The target is a polymerase beta nucleotidyltransferase domain-containing protein from Chlorobiaceae, possibly a single domain of it.

Target sequence: MHAKDSKNGEIKRLRQYLENRSDVSFAMVFGSFARGKERKGSDLDVAIFFLEDVVPQGFDVLVFEQELSDVAEREVDLVILNSAGIFLRHQIQKCHQMLVLHSKLAYERYRERTMQDYDEYRYLNPEKSYA

Starting binder sequence: SEEINSILAPIMGELGKVFSKKEIHEITRAVKKKQDEIAASGIELTIEEILEMLLEVVVEEVEKIIKRRQ

The two are predicted to dock like this:
């Protein structure tokens, strides 16, 4: 049995849970799980783009993260894409696994904005283009 | 309420500097459970009264974690 079978169970549970959430526009796994480099005990990195009217705030973010961790049966690190920084959004876009895609249009607009923001970031910060 | 949650968030952020993610989720779960119990009770409480009750839960959970670490 491959490591994929273990992460498939966690990912399957998260997908089923998030598919039933009306506040989620799209969601992704990223980090070590998306790269296939996860180890036993690695946290599961999850990124969610919420519908704008219902983005969790404050303590509700922790509650959502805790609920995802319970569902996955593994600790989840939640990123809220609606307010995530340019560099993190770019890193996630480079390598991820889609969990849920309730709105393809919202995702396409998000992806285009992320690319545009990162191109602008690089233009304004040329010294970091060597790293 | 949004007001209570905005006060809890920075407190949980400071605890996150000391406790693991799993331990923070233990505290979060207990606080959320109490929030739900208060809401279901139908008792009209001030924001201050609710916050005191929730912070008491935070303290109780922190004490359990510290005791368990010993």
């Amino acid at each position: 049995m491959h490591a994929k079978d273990s992460k498939n169970g966690e990912i399957k549970r998260l997908r089923q849970y998030l598919e039933n959430r009306s506040d989620v526009s799209f969601a992704m796994v990223f980090g070590s799980f998306a790269r296939g480099k996860e180890r036993k005990g690695s946290d599961l990195d999850v990124a969610i783009f919420f519908l704008e009217d219902v983005v969790p705030q404050g303590f509700d973010v922790l509650v959502f993260e805790q609920e995802l961790s319970d569902v996955a049966e593994r600790e989840v690190d939640l990123v809220i894409l609606n307010s995530a920084g340019i560099f993190l959004r770019h890193q996630i876009q480079k390598c991820h696994q889609m969990l849920v895609l309730h709105s393809k249009l919202a995702y396409e607009r998000y992806r285009e904005r992320t690319m545009q923001d990162y191109d602008e970031y690089r233009y304004l910060n040329p010294e970091k283009s060597y790293a | 309420s949004e007001e209570i949650n905005s006060i809890l968030a920075p407190i949980m952020g400071e605890l996150g500097k000391v406790f693991s993610k799993k331990e923070i989720h233990e505290i979060t779960r207990a606080v959320k459970k109490k929030q739900d119990e208060i809401a279901a009770s139908g008792i009209e409480l001030t924001i201050e009264e609710i916050l005191e009750m929730l912070l008491e839960v935070v303290v109780e959970e922190v004490e359990k974690i510290i005791k368990r670490r010993q």

All structures and binding outcomes here are predictions from modeled complexes, not measurements.

Round 1 puts p.Leu8Tyr, p.Lys22Leu and p.Arg29Met into the binder and, according to the prediction, makes it much worse at holding the target. In the starting design, our first reference, Leu8 on helix 1 rests against target Phe59. On helix 2, Lys22 lies against target Glu75, while Arg29 contacts Gln66 and forms a salt bridge with Asp70. The variant has no reliable docking pose. Removing two positive charges beside acidic residues could contribute, as could the bulk of tyrosine.

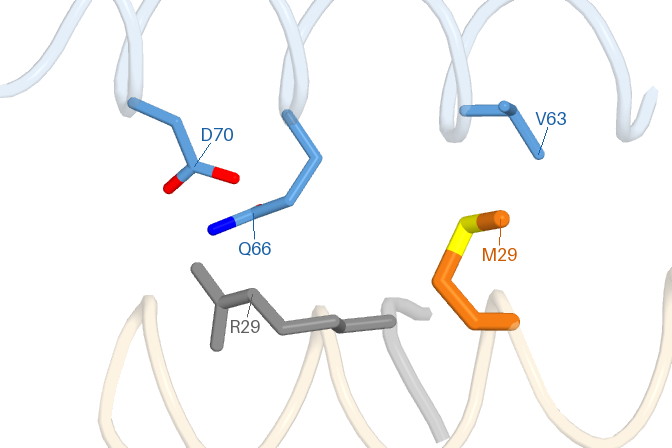
The p.Arg29Met site near target Val63, Gln66 and Asp70, with the old side chain gray, the new one orange and target residues blue. Throughout, dashed lines are the polar contacts of just the one model drawn; the text counts only contacts that most of the models share.

With p.Leu8Lys and p.Thr28Pro in round 2, the binder is expected to bind far less well. Thr28 normally sits against target Phe59, Leu62 and Val63, a hydrophobic patch on a helix, and the variant cannot be placed with confidence. Proline probably disturbs binder helix 2, and lysine brings a charge to Leu8's nonpolar contact.

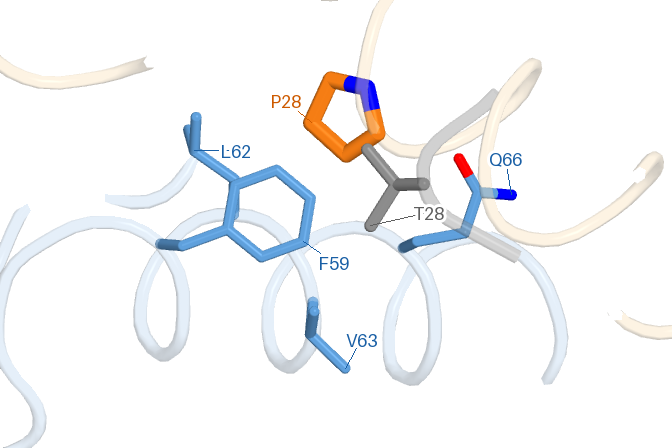
The p.Thr28Pro site with target Phe59, Leu62, Val63 and Gln66.

Swapping in p.Ala9Gly, p.Lys21Leu and p.Thr28Val in round 3 gives a stronger predicted binder. Val28 keeps the threonine's three partners and adds target Gln66; a methyl in place of a hydroxyl should suit that greasy patch. Position 21 gives up salt bridges to target Glu65 and Asp77, and its leucine lies against Asp43, Glu75 and Asp77. Gly9 only grazes target Gly58 and Phe59, where alanine rested on Gly58. The credit cannot be divided, and all three enter the reference.

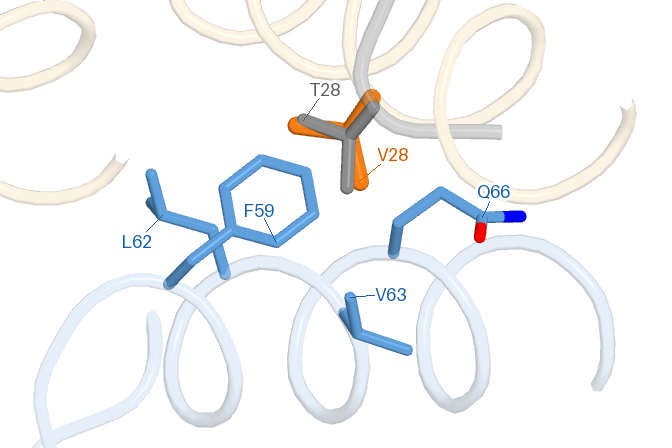
The p.Thr28Val site with target Phe59, Leu62, Val63 and Gln66.

Predicted affinity after round 4, p.Gly9Pro with p.His25Arg, stands far below that of the reference. Binder His25, on helix 2, hydrogen-bonds to target Glu65, Ser69 and Glu75 and leans on Glu65 and Gln66. No dependable complex emerges for the variant. Arginine suits the local charge but may be too long to reproduce that network, and proline may distort helix 1.

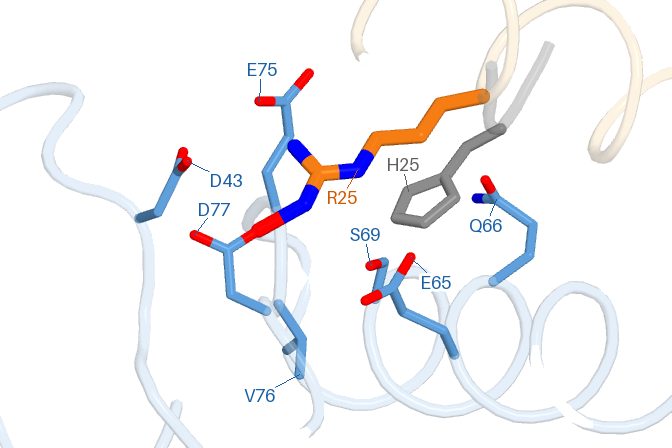
The p.His25Arg site with target Asp43, Glu65, Gln66, Ser69, Glu75, Val76 and Asp77.

In round 5, p.Gln35Met with p.Arg69Asn improves modeled affinity. On helix 2, Gln35 only brushes target Phe59, whereas methionine settles against it, a natural pairing of a flexible nonpolar chain with an aromatic ring. Binder position 69, on helix 3, makes no lasting contact either way. Binder Asn5, on helix 1, also gains a main-chain hydrogen bond with Phe59 and packing against Asp60. Methionine is the likelier contributor, though untested alone, and both substitutions carry forward.

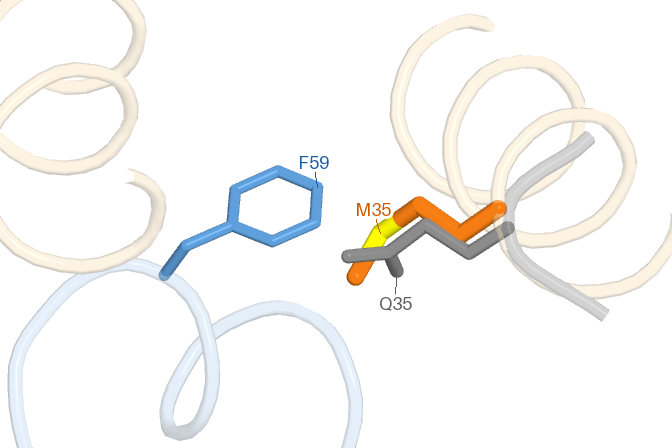
The p.Gln35Met site with target Phe59.

Round 6 brings p.Leu8Gln, p.Val28Leu and p.Arg29Pro, and the prediction is a much poorer hold on the target. The model finds no convincing pose. Glutamine puts a polar group where Leu8 meets target Phe59, leucine may crowd the space Val28 fills, and proline removes the bridge to target Asp70 while probably straining helix 2.

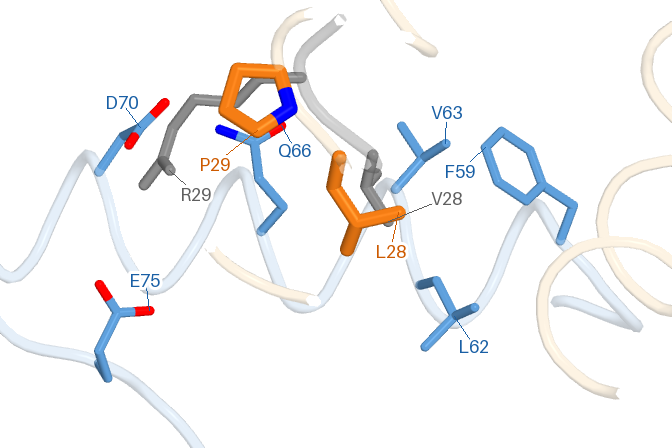
The p.Val28Leu and p.Arg29Pro variant laid onto the earlier pose, with target Phe59, Leu62, Val63, Gln66, Asp70 and Glu75.

Carrying p.Leu21Val and p.Val28Gly in round 7, the binder is expected to bind far more weakly. Its placement becomes uncertain, and both side chains have shrunk. Valine may fall short of Leu21's partners, target Asp43, Glu75 and Asp77, while glycine offers the hydrophobic patch no side chain and favors helix poorly.

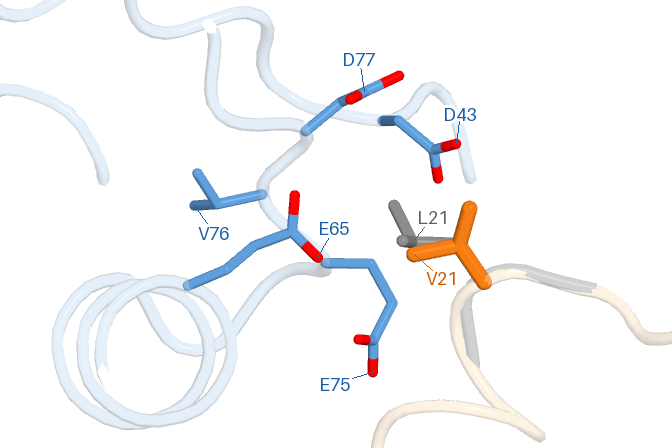
The p.Leu21Val substitution laid onto the earlier pose, with target Asp43, Glu65, Glu75, Val76 and Asp77.

Introducing p.Gly9Tyr and p.His25Glu in round 8 leaves a much weaker predicted binder. No trustworthy pose remains. Glutamate would put a negative charge where His25 bonds to target Glu65 and Glu75, and tyrosine may not fit where Gly9 passes target Gly58 and Phe59.

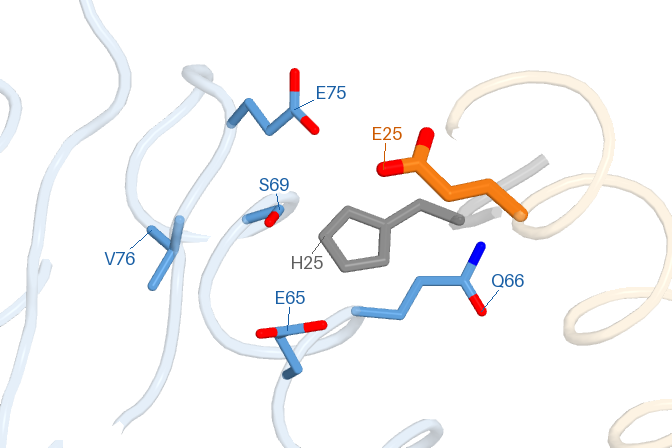
The p.His25Glu site with target Glu65, Gln66, Ser69, Glu75 and Val76.

After p.His25Asn and p.Arg29Leu in round 9, computed affinity falls far below the reference. The docking is again unresolved. Asparagine can hydrogen-bond but is shorter than histidine, and leucine cannot replace the salt bridge to target Asp70. Positive, negative and neutral replacements for His25 have now all fared badly, suggesting that its shape matters, although each came with another substitution.

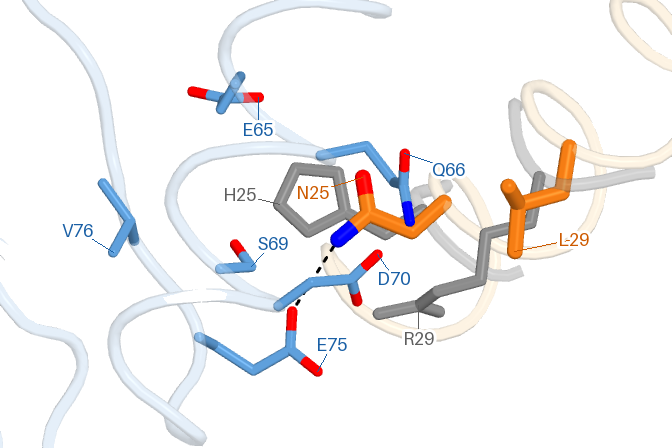
The p.His25Asn and p.Arg29Leu sites with target Glu65, Gln66, Ser69, Asp70, Glu75 and Val76.

Round 10, p.Val31Asp with p.Met35Ile, sharply weakens predicted affinity. Here there is a pose to inspect. Asp31, on helix 2, still lies against target Phe59, but presents a carboxylate where valine offered hydrocarbon, which is probably costly. Ile35 only skims the ring that methionine rested on. Binder Asn5 also loses its packing against target Asp60, and Val28 its contact with Gln66.

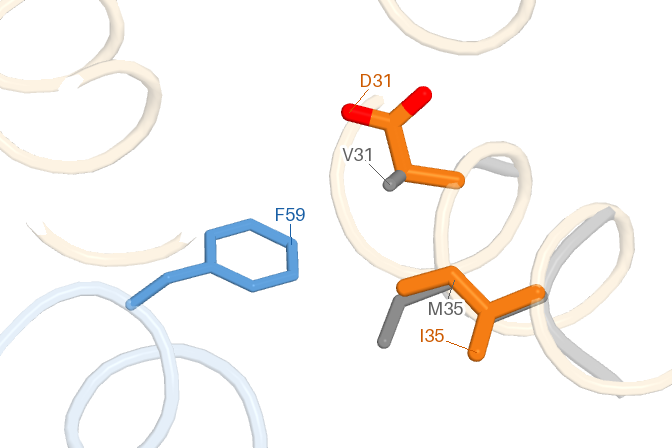
The p.Val31Asp and p.Met35Ile sites with target Phe59.

By the prediction, p.Leu21Trp and p.Val28Tyr in round 11 make the binder much worse at holding the target. Large aromatics replace two aliphatic contacts, one at the target's acidic cluster and one at its hydrophobic patch, and no credible pose results. Set beside round 7, this suggests that at least one of these sites is particular about size.

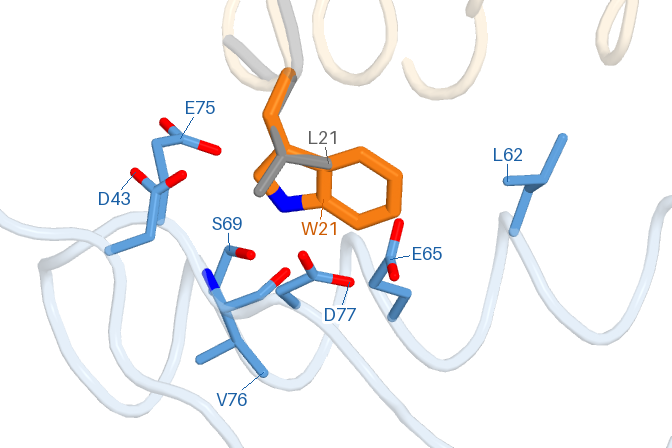
The p.Leu21Trp substitution laid onto the earlier pose, with target Asp43, Leu62, Glu65, Ser69, Glu75, Val76 and Asp77.

With p.Asn5His, p.Leu21Asp and p.Lys32Gln in round 12, expected binding is far poorer. In the reference, binder Asn5 hydrogen-bonds to the backbone of target Gln57, Phe59 and Asp60, and helix 2's Lys32 lies against Val63. The variant has no well-defined pose. Histidine may not match the amide's geometry, and Asp21 would face three target carboxylates.

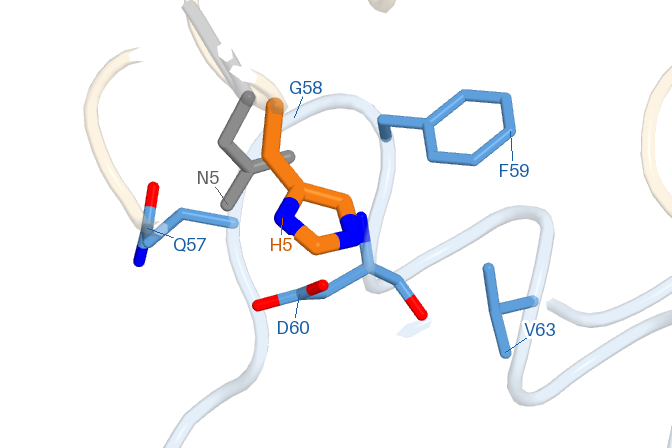
The p.Asn5His substitution laid onto the earlier pose, with target Gln57, Gly58, Phe59, Asp60 and Val63.

Swapping in p.Asn5Ala and p.Lys32Pro in round 13 yields a far weaker binder in the model. It cannot be docked reliably. Alanine has no side-chain group to bond with the target backbone, and proline likely disrupts helix 2 where Lys32 meets target Val63.

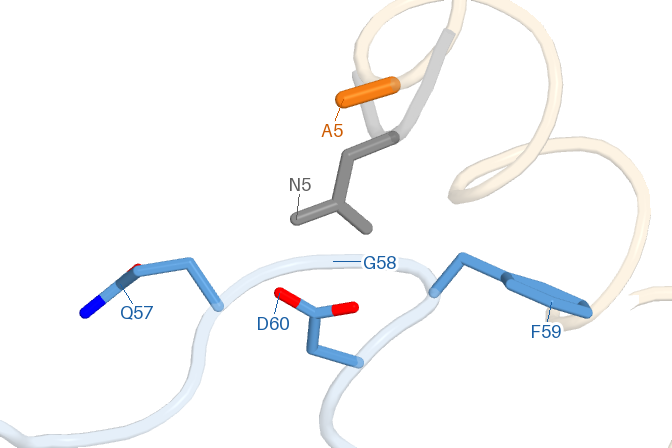
The p.Asn5Ala substitution laid onto the earlier pose, with target Gln57, Gly58, Phe59 and Asp60.

Modeled affinity after round 14, p.Pro10Met with p.Gly13Lys, stands above that of the reference. Neither helix 1 position touches the target consistently, before or after. Binder Asn5 even loses its packing and one hydrogen bond with target Asp60, though it still bonds to that residue's backbone. The contacts do not explain the gain; replacing proline and glycine with good helix formers may steady helix 1. Both join the reference.

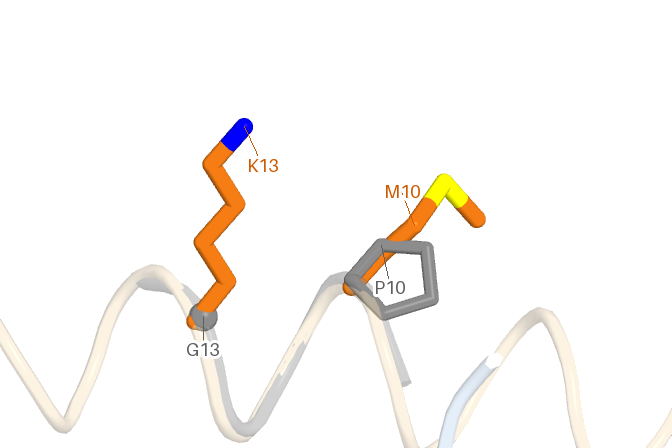
The p.Pro10Met and p.Gly13Lys sites, with no target residue near enough to draw.

In round 15, p.Leu8Ile with p.Ile24Arg weakens predicted affinity. Ile8 still meets target Phe59. On helix 2, Ile24 hardly reaches target Leu62, whereas arginine lies against it and forms a salt bridge with Glu65. So the added contacts do not account for the result. Perhaps the branched Ile8 fits less well, or Ile24 supports the binder's own core.

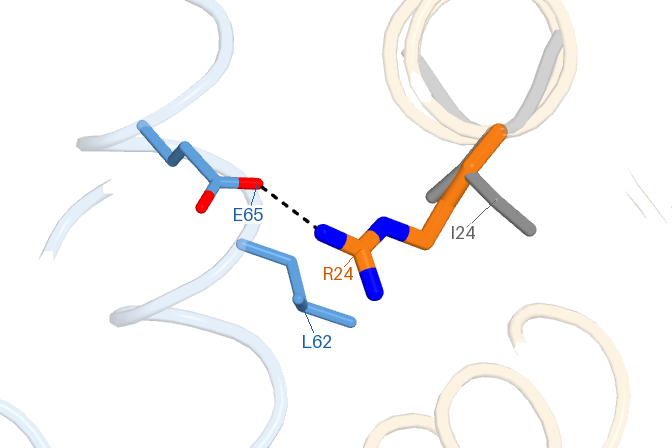
The p.Ile24Arg site with target Leu62 and Glu65.

Round 16 tries p.Asn5Ser and p.Leu21Met, which the prediction says loosen the binder's hold. Ser5 keeps hydrogen bonds to the backbone of target Gln57 and Phe59, but loses the one to Asp60 and the packing against Gly58 and Phe59. Met21 retains only target Asp77 of leucine's three partners. Both seem to be partial stand-ins, enough to preserve a pose.

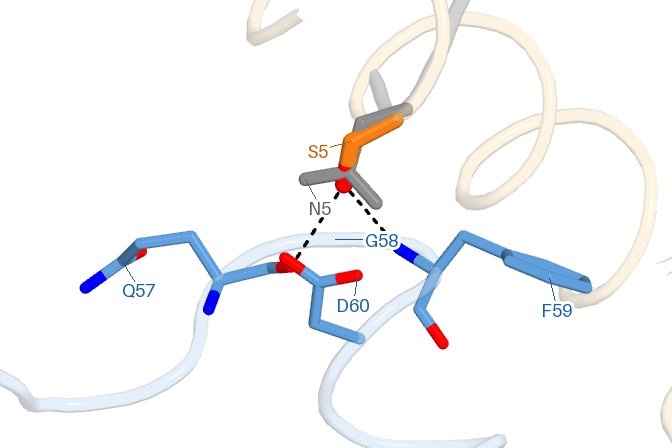
The p.Asn5Ser site with target Gln57, Gly58, Phe59 and Asp60.

With p.Lys22Arg, p.Glu56Lys and p.Val59Ala in round 17, the binder is expected to bind about the same. Arg22 lies against target Glu75 as lysine does, keeping a positive charge there. Binder positions 56 and 59, on helix 3, stay without persistent target contacts. The reference is unchanged.

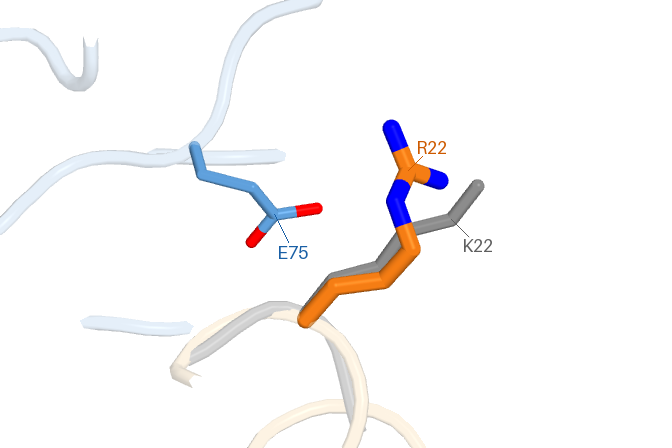
The p.Lys22Arg site with target Glu75.

Swapping in p.Lys22Arg and p.Met35Leu in round 18 leaves a roughly equal predicted binder. Arg22 again meets target Glu75, and Leu35 rests on target Phe59 as methionine does. Leucine seems to reach the ring better than round 10's isoleucine, though that came alongside Asp31. Neither substitution is kept.

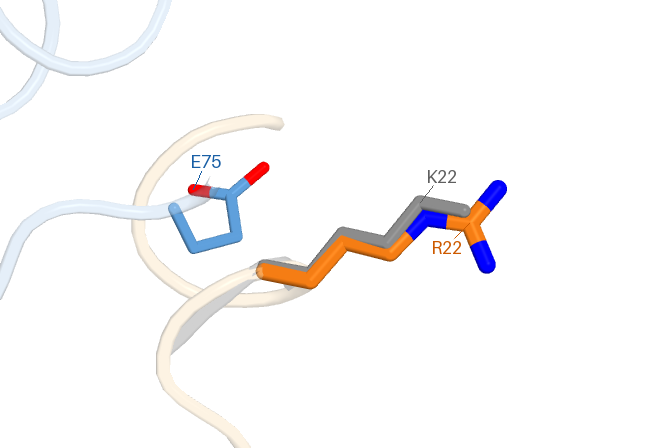
The p.Lys22Arg substitution beside target Glu75.

Computed affinity after round 19, p.Asn5Phe, p.Met12Gln and p.Val31Ala, lies far below the reference. No firm pose is found. All three binder positions normally touch target Phe59, and Met12, on helix 1, also touches Leu62. Phenylalanine cannot make Asn5's side-chain hydrogen bonds, while glutamine and alanine presumably thin the nonpolar cover around the ring.

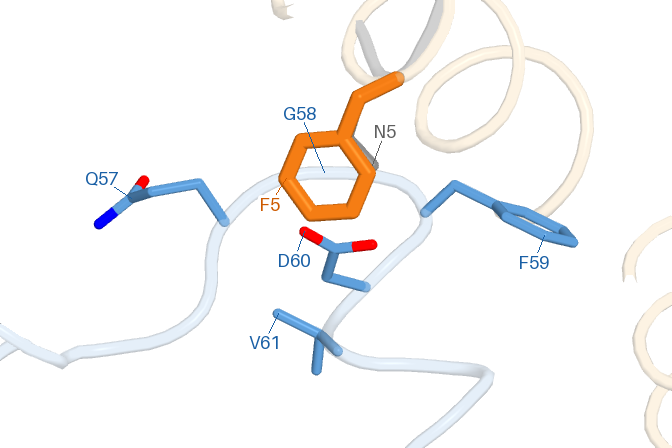
The p.Asn5Phe substitution laid onto the earlier pose, with target Gln57, Gly58, Phe59, Asp60 and Val61.

The best design is the round 14 reference, carrying p.Ala9Gly, p.Pro10Met, p.Gly13Lys, p.Lys21Leu, p.Thr28Val, p.Gln35Met and p.Arg69Asn. Its interface is confidently modeled, and its predicted binding is far better than the start's.

Final binder sequence: SEEINSILGMIMKELGKVFSLKEIHEIVRAVKKKMDEIAASGIELTIEEILEMLLEVVVEEVEKIIKRNQ

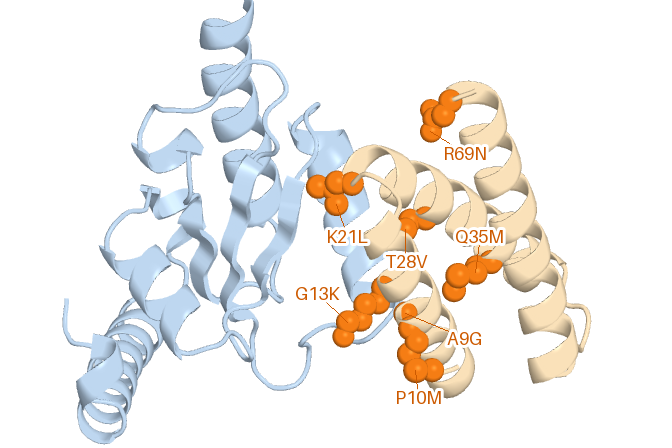
The whole final complex, with the target pale blue, the binder pale orange and side chains that differ from the start as orange spheres.

The predictions favor a binder that surrounds target Phe59 and neighboring Leu62 and Val63 with nonpolar side chains: Leu8, Met12, Val28, Val31 and methionine or leucine at 35, with Lys32 lying against Val63. Position 28 appears to suit a compact, branched residue. At one edge, binder Asn5 supplies a small amide to bond with the backbone of target Gln57, Phe59 and Asp60. At the acidic edge, the models favor His25 bonding to target Glu65, Ser69 and Glu75, Arg29 pairing with Asp70, lysine or arginine at 22 beside Glu75, and leucine at 21 against Asp43, Glu75 and Asp77. Away from the interface, helix formers at 10 and 13 appear helpful.

They argue against introducing proline into the contacting helices, charged or polar replacements within the nonpolar ring around Phe59, acids at 21 or 25, and large size changes at 21 and 28. An extra salt bridge alone does not guarantee better predicted binding. Since every round combines substitutions, these preferences for individual positions remain inferences.